# Fitting a nanobody to the helices of FliT

The surface covered by this nanobody is a helical face of the flagellar protein FliT, where hydrophobic side chains lie among glutamates and neutral polar groups.

Target sequence: MSVVKELYIATQSLYEHAKKPLPKEDDARDQFIAIIDLELEYRAALIEQIERENLTAGEKKLGDELIKLNTKLNARLEVIQAEIQANLSELKVKKQTHKKYENPYDGPTTDGVFFDKRGV

Starting nanobody: QLQLVESGGGLVQAGGSLRLSCTASGSAYLMGWFRQGPGKEREFVASIAVPDGGTYYADSVKGRFTISRDNAKNTLYLQMNSLKSEDTAVYYCAALQRDSDGSPYLHWGKGTRVTVSS

Structure prediction before any mutation:
């Protein structure tokens, strides 16, 4: 499977997951967030493998659709982050996800399509 | 339902090596290892993308652990070298699948215990 096609599938998969309401129960909520973080890591790895000069016409067209999908995904992730902030008496997000990954990277990826984990 | 069965855990001296295995009953697009040490939260160790083989490691294990898989056997491996006492944990296999509508769901194995003695 091409890297571009897999990136589209991963982005669609993450978007369909992120559309669901943020769970209220602690264990379900931690599971929901863990999936988001893992999918973002998977997508980051795929993005680094893309060789733009070797894309087929179909892959370029799929890339255009990916940009549209990523815009919707980022909007949804911002809503989720705002919900977590509004309920901020809870420390579960920081304990489960950001402690493990946040120390080594605190900056966004540069340019183009933003898959910035910092905003989650 | 995807089944994940870990094996290969045990007691090993610091500086030693151990190889964990996880056999999956079906396919997944991402597989990985997490661990939970005594009194600690479960933490990410390593992951591998299926089928293209991209790998990712926690900083604490980079250069010491190697994740790999055997496509024909649906088996995930974690080669752990230069083991330290802080590597003592229950190691869990994890796998992401997509359901029929494309949504991801995360499966966990029951875990295999690794104890690193000083």
């Amino acid at each position: 499977m091409s890297v571009v096609k897999e990136l589209y599938i991963a982005t669609q998969s993450l978007y369909e997951h992120a559309k669901k309401p943020l769970p209220k129960e602690d264990d379900a909520r931690d599971q929901f967030i863990a999936i988001i973080d893992l999918e973002l890591e998977y997508r980051a790895a795929l993005i680094e493998q893309i060789e733009r000069e070797n894309l087929t016409a179909g892959e370029k067209k799929l890339g255009d659709e990916l940009i549209k999908l990523n815009t919707k995904l980022n909007a949804r992730l911002e809503v989720i982050q705002a919900e977590i902030q509004a309920n901020l008496s809870e420390l579960k997000v920081k304990k489960q996800t950001h402690k493990k990954y946040e120390n080594p990277y605190d900056g966004p990826t540069t340019d183009g399509v933003f898959f910035d984990k910092r905003g989650v | 339902q995807l089944q994940l069965v870990e094996s290969g855990g045990g007691l090993v001296q610091a500086g030693g090596s151990l190889r964990l295995s996880c056999t999956a009953s079906g396919s997944a697009y991402l597989m990985g290892w997490f661990r939970q040490g005594p009194g600690k939260e479960r933490e990410f160790v390593a992951s591998i993308a299926v089928p293209d083989g991209g790998t990712y490691y926690a900083d604490s294990v980079k250069g010491r652990f190697t994740i790999s898989r055997d496509n024909a056997k649906n088996t995930l491996y974690l080669q752990m070298n230069s083991l330290k006492s802080e590597d003592t944990a229950v190691y869990y296999c994890a796998a992401l699948q997509r359901d029929s509508d494309g949504s991801p769901y995360l499966h966990w194995g029951k875990g295999t215990r690794v104890t690193v003695s000083s």

Every structure and outcome here is a model's prediction, and none has been checked by experiment. Residues are numbered sequentially along each chain, without an antibody numbering scheme.

Each candidate is made from the incumbent, the best design so far, and compared with it. Mutations carry forward only when a candidate becomes the incumbent. Mutated residues always belong to the binder, and the partners they touch belong to FliT.

## Around the target's Tyr42, Glu41 and Ala45

In the starting binder, Ala49 rests against the target's Tyr42, and Pro104 against His17 and Ile35. Leu106 touches Gln31, Ile35 and Leu38, and its backbone hydrogen-bonds to Gln31. What do A49S, P104L and L106P do together?

Result: The candidate is predicted to bind worse, and the starting design stays. The model cannot place it reliably, so its contacts are unknown. Proline at 106 might disturb the backbone hydrogen bond, but no single mutation can be blamed.

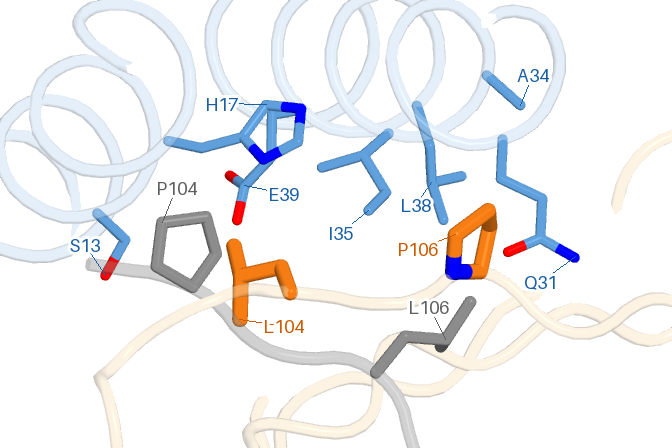
P104L and L106P, with old side chains in gray, new ones in orange, and target residues including His17, Gln31, Ile35 and Leu38 in blue. These views use one predicted model apiece and draw its polar contacts as dashes; the text follows the consensus of the predictions, so the two can differ.

The binder's Tyr56 lies against the target's Glu41 and hydrogen-bonds to it. How does Y56I, which removes the ring and its hydroxyl, compare?

Result: Predicted affinity is about the same, and Tyr56 stays. Isoleucine still touches Glu41 as the binder repositions, which suggests that the hydrogen bond adds little.

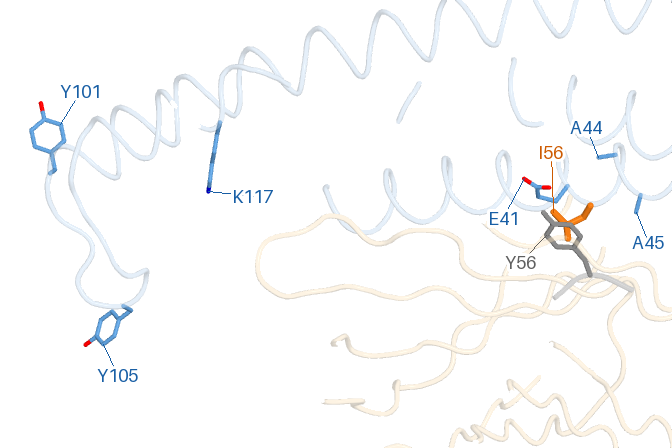
Y56I beside target residues including Glu41, Ala44 and Ala45.

Gly54 of the binder only grazes the target's Gln49. What happens when G54H gives it a side chain?

Result: This candidate ranks higher and becomes the incumbent. His54 rests on the target's Ala45, the binder settles differently, and its Tyr56 loses the hydrogen bond to Glu41. The ring probably covers helix surface that glycine leaves bare.

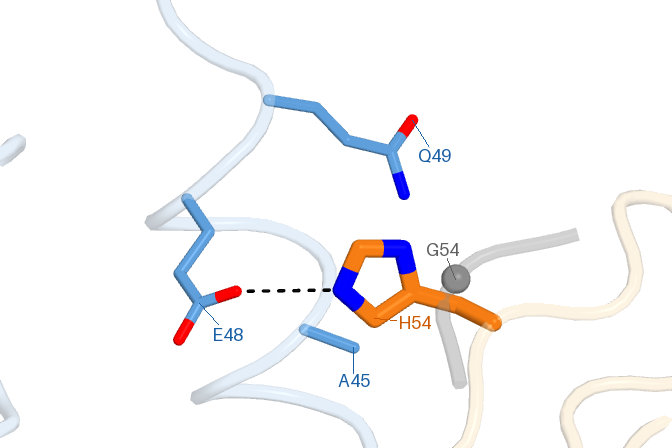
G54H with the target's Ala45, Glu48 and Gln49.

## The CDR3 loop and its neighbours

The binder's Ser100, in the long CDR3 loop, has no lasting contact with FliT. Does the negative charge of S100E make a difference?

Result: The two designs rank about level, so serine remains. Glutamate finds no regular partner either, and presumably faces solvent.

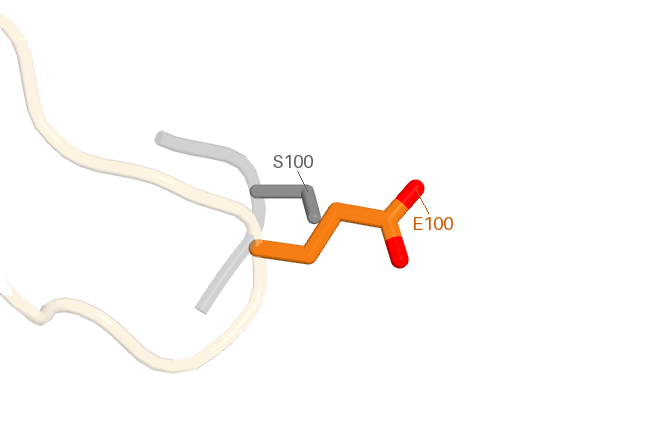
S100E, with no target residue near enough to draw.

In the incumbent, Leu106 nestles among the target's Gln31, Ala34, Ile35 and Leu38, with its backbone bonded to Gln31. What follows from L106Q?

Result: Predicted affinity is far lower, and no dependable arrangement of the complex emerges. Glutamine is close to leucine in size, so the likely trouble is a polar amide on a mostly hydrophobic patch.

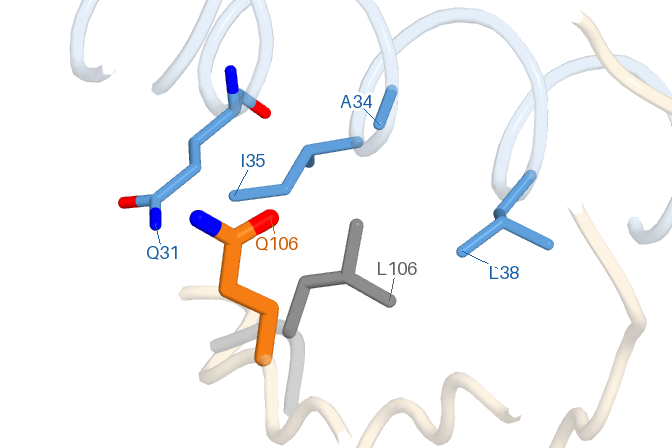
L106Q among the target's Gln31, Ala34, Ile35 and Leu38.

The binder's Pro104 now touches the target's Ser13, His17 and Ile35. How does P104L fare on its own?

Result: It is predicted to bind more tightly and is carried forward. The binder adjusts so that Leu104 keeps Ser13 and Ile35 but exchanges His17 for Glu39, while its Arg98 gains contact with the target's Ile9. Leucine may fit the space between the helices better, or free the loop from proline's constraint. The same mutation appears in the first candidate, showing how a combination can hide a useful change.

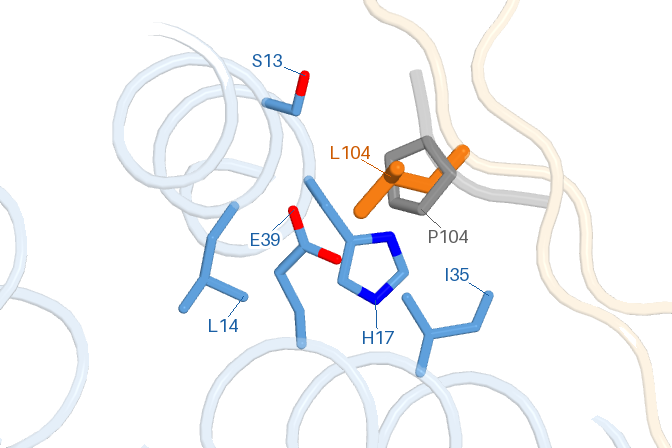
P104L with the target's Ser13, Leu14, His17, Ile35 and Glu39.

The binder's Tyr29 touches the target's Glu39 and Tyr42 and hydrogen-bonds to Glu39. Tyr56 leans on Glu41 and Lys117, and the backbone of Gly102 bonds to Ser13. What is the joint effect of Y29W, Y56N and G102S?

Result: The candidate scores far below the incumbent. In the rearranged complex, Trp29 keeps only Tyr42, Asn56 touches and hydrogen-bonds to Glu41, and Ser102 retains the backbone bond. Losing the link from position 29 to Glu39 is a plausible cost, though the mutations cannot be separated.

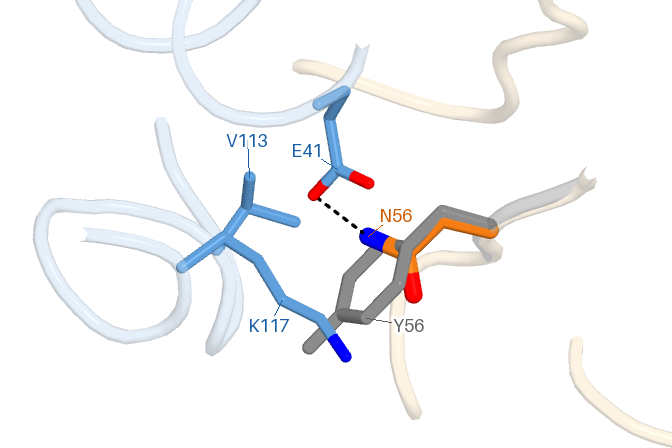
Y56N near the target's Glu41, Val113 and Lys117, with the old binder superimposed on the new placement.

Leu106 still spans the target's Gln31, Ala34, Ile35 and Leu38. Where does L106S, with its small hydroxyl-bearing side chain, rank?

Result: It ranks lower. Ser106 touches only Ile35 and loses the backbone bond to Gln31. As the binder moves, its Tyr56 reaches Ala45 and its Trp108 trades a hydrogen bond to Gln31 for simple contact. These gains apparently cannot replace leucine's coverage of the patch.

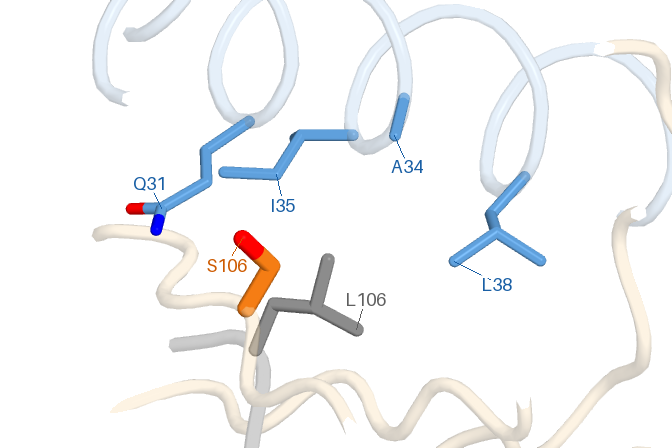
L106S facing the target's Gln31, Ala34, Ile35 and Leu38.

## The edge near the target's Glu48

The binder's Ala49 sits against the target's Tyr42 and His54 against Ala45, while Gln97 has no consistent partner on FliT. What comes of combining A49P, H54S and Q97T?

Result: The candidate is predicted to bind better, and all three mutations enter the incumbent. With the binder reseated, Pro49 keeps Tyr42, Ser54 keeps Ala45 and adds a hydrogen bond to Glu48, and Thr97 remains without a partner. The new bond may help, as may proline's rigidity, but the credit belongs to the group.

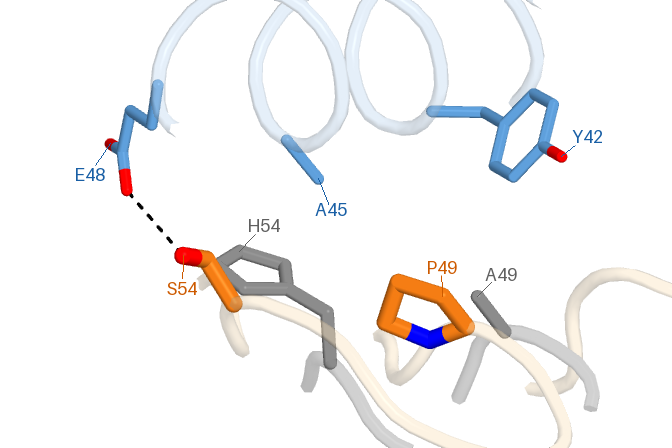
H54S and A49P with the target's Tyr42, Ala45 and Glu48.

## From the target's Ser13 across to Ile35 and Glu39

Leu96 of the binder lies across the target's Ile35, Leu38 and Glu39. What does L96V, shorter but still hydrophobic, do?

Result: The design is predicted to bind much more weakly. Val96 reaches only Leu38, and the binder shifts. Its Arg98 loses a salt bridge to Glu39, and its Leu106 loses both the bond to Gln31 and contact with Leu38. Leucine's reach seems to help seat the whole loop.

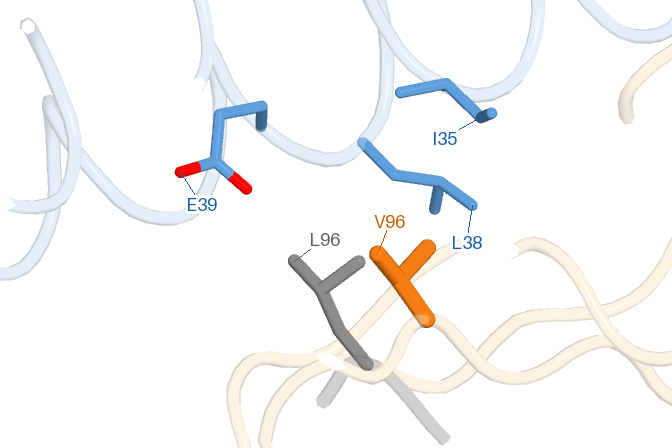
L96V opposite the target's Ile35, Leu38 and Glu39.

The binder's Arg98 forms salt bridges with the target's Glu6 and Glu39, lies along Ile9 and Ser13, and hydrogen-bonds to Ser13. How does R98L compare?

Result: It ranks far lower. Leu98 touches only Ser13, and in the altered complex the binder's Phe34 leaves Ala34 while its Ser54 leaves Ala45 and Glu48. This acidic spot probably calls for a long, positively charged hydrogen-bond donor.

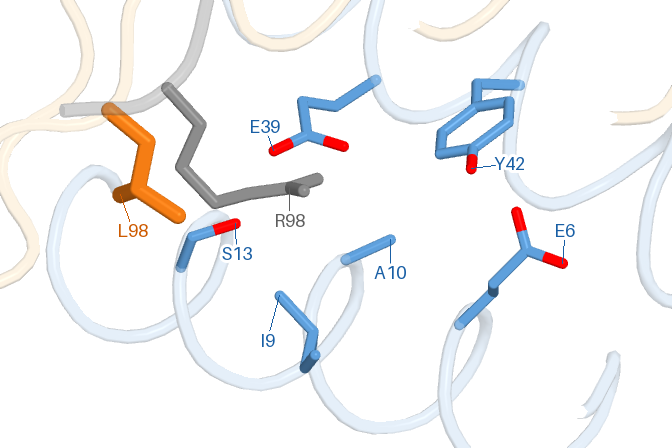
R98L with target residues including Glu6, Ile9, Ser13 and Glu39.

On the target's patch of Gln31, Ala34, Ile35 and Leu38, the binder still presents Leu106. What if L106R puts a long, charged side chain there?

Result: Predicted affinity is much lower, and the model finds no convincing way to dock the candidate. A likely reason is the cost of stripping water from a charged group to lay it on nonpolar surface.

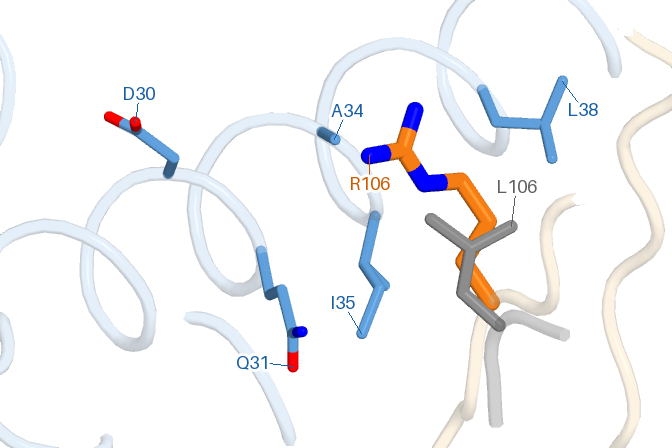
L106R near the target's Asp30, Gln31, Ala34, Ile35 and Leu38.

Arg98 links the target's Glu6 and Glu39 while touching Ile9 and Ser13. What happens with R98I, whose side chain branches next to the backbone?

Result: This candidate scores far below the incumbent. Ile98 merely brushes Ser13, and the displaced binder loses the contacts of its Phe34 with Ala34 and its Ser54 with Ala45. The binder's Glu41 moves away from the like-charged Asp30 of the target, but any relief seems small beside the lost salt bridges.

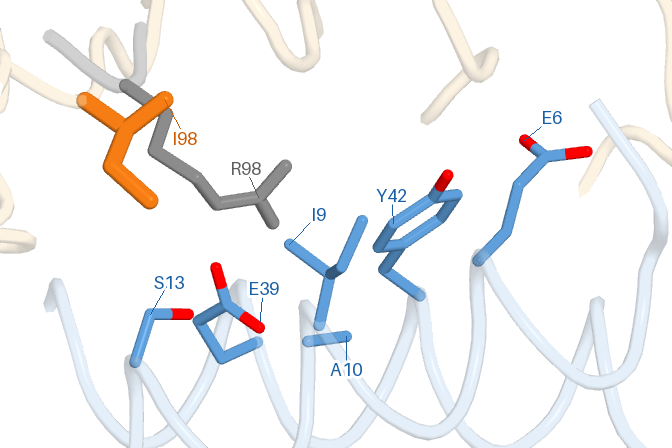
R98I with target residues including Glu6, Ile9, Ser13 and Glu39.

The binder's Leu104 fits against the target's Ser13, Ile35 and Glu39. What does L104Y bring, with its ring and hydroxyl?

Result: It is predicted to bind far worse. Tyr104 keeps those partners, adds Leu14 and His17, and hydrogen-bonds to Glu39 and the backbone of Leu14. However, the binder's Arg98 loses contact with Ile9 and its bond to Ser13, and its Ser54 leaves Ala45. The ring may crowd the arginine, although the contacts do not fully explain so large a drop.

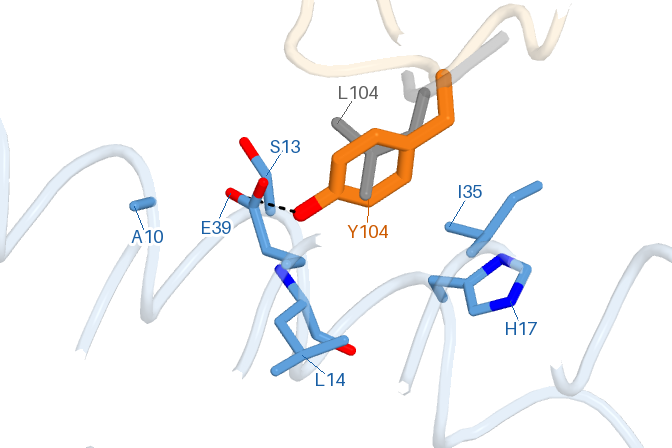
L104Y among target residues including Ser13, Leu14, His17, Ile35 and Glu39.

Histidine offers a smaller ring. How does L104H fare where Leu104 meets the target's Ser13, Ile35 and Glu39?

Result: The candidate ranks much lower, and its placement is too uncertain to read contacts from. Taken with tyrosine, this suggests that the site prefers a flexible aliphatic side chain to a flat ring bearing polar atoms.

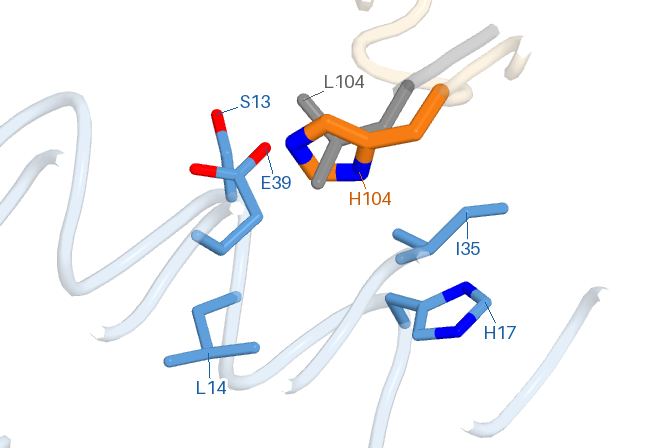
L104H with the target's Ser13, Leu14, His17, Ile35 and Glu39.

The binder's Tyr56 touches the target's Glu41, Leu96 covers Ile35, Leu38 and Glu39, and Gly102 bonds through its backbone to Ser13. Where do Y56N, L96Y and G102H take the design?

Result: Predicted affinity is far lower. Each new residue keeps the old partners. Asn56 adds a hydrogen bond to Glu41, as does the binder's Ser47; Tyr96 bonds to Glu39 and the backbone of Ile35; and His102 reaches Ile9. Yet the binder's Leu30, Phe44 and Ser54 part from Tyr42, Leu38 and Ala45, respectively. The polar gains may not repay the lost packing, though no mutation is isolated here.

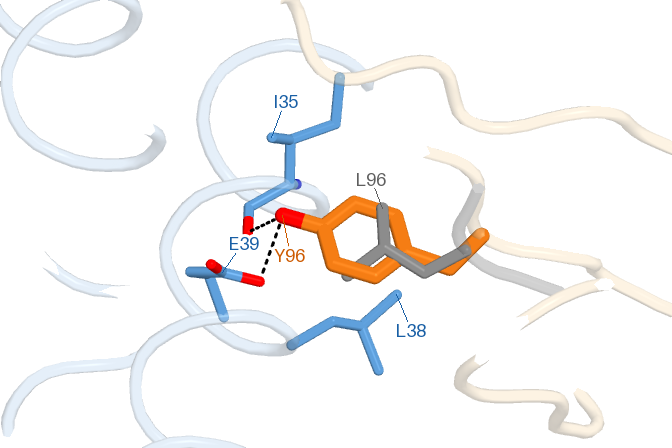
L96Y against the target's Ile35, Leu38 and Glu39.

Tyr29 of the binder hydrogen-bonds to the target's Glu39 and rests on both Glu39 and Tyr42. What is the effect of Y29H?

Result: The candidate scores above the incumbent and replaces it. His29 keeps the hydrogen bond and the Tyr42 contact but no longer presses against Glu39. The binder's Pro49 takes over Ala45 from Ser54, its Phe34 leaves Ala34, and its Glu41 draws away from the target's Asp30. A smaller ring may preserve the bond while allowing an easier fit.

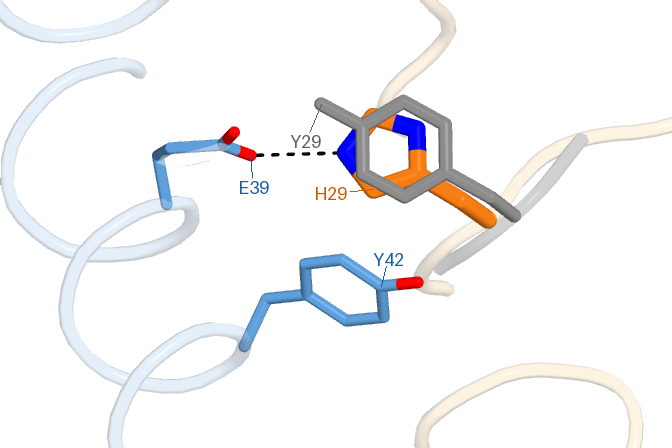
Y29H beside the target's Glu39 and Tyr42.

Leu106 retains its backbone bond to the target's Gln31 and its seat on Gln31, Ala34, Ile35 and Leu38. How does the aromatic replacement L106Y compare?

Result: It is predicted to bind far more weakly, and the incumbent stays. The model yields no trustworthy complex, but tyrosine is plausibly too bulky and rigid for this patch.

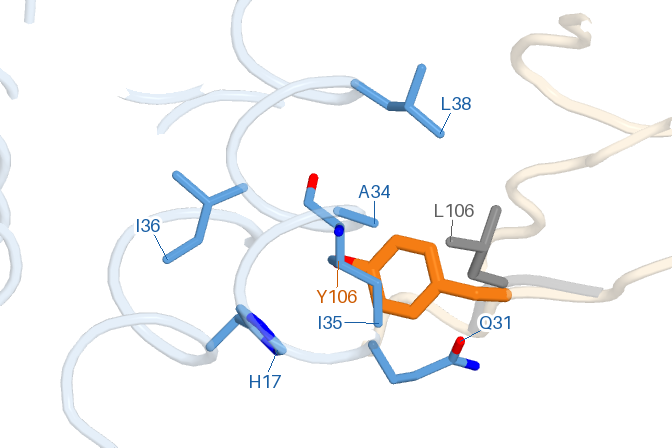
L106Y, superimposed on the earlier design's placement, near target residues including Gln31, Ala34, Ile35 and Leu38.

## The whole interface

The best design overall carries Y29H, A49P, G54S, Q97T and P104L relative to the start. It ranks far higher than the starting nanobody, and its interface is modelled with confidence.

Final sequence: QLQLVESGGGLVQAGGSLRLSCTASGSAHLMGWFRQGPGKEREFVASIPVPDGSTYYADSVKGRFTISRDNAKNTLYLQMNSLKSEDTAVYYCAALTRDSDGSLYLHWGKGTRVTVSS

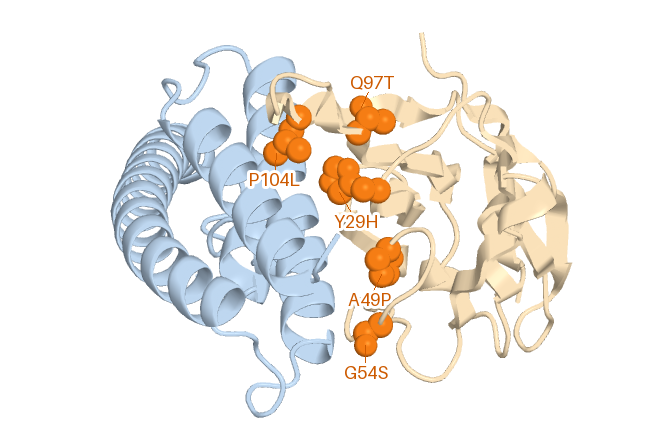
The final complex, with FliT in pale blue, the binder in pale orange, and side chains that differ from the start as orange spheres.

The predictions favor a binder that covers the target's Ile35 and Leu38 with well-fitted hydrophobic side chains. Leucines at binder positions 96, 104 and 106 carry this core, supported by Leu30, Phe34 and Phe44. Beside it, they favor arginine at 98, which pairs with the target's Glu39 and hydrogen-bonds to Ser13.

Around the core, histidine is preferred at binder position 29, where it bonds to Glu39 and touches Tyr42. Position 54 seems to benefit from a side chain that reaches the helix near Ala45 or Glu48, although Ser54, Pro49 and Thr97 are supported only as a set. Positions 56 and 100 each tolerate the single replacement tried alone.

The predictions argue against shortening the binder's Leu96, swapping Arg98 for a hydrophobic residue, placing tyrosine or histidine at 104, or putting a polar, charged or bulky side chain at 106. On this face of FliT, they favor keeping the leucine packing and the arginine's contacts intact over adding hydrogen bonds at their expense.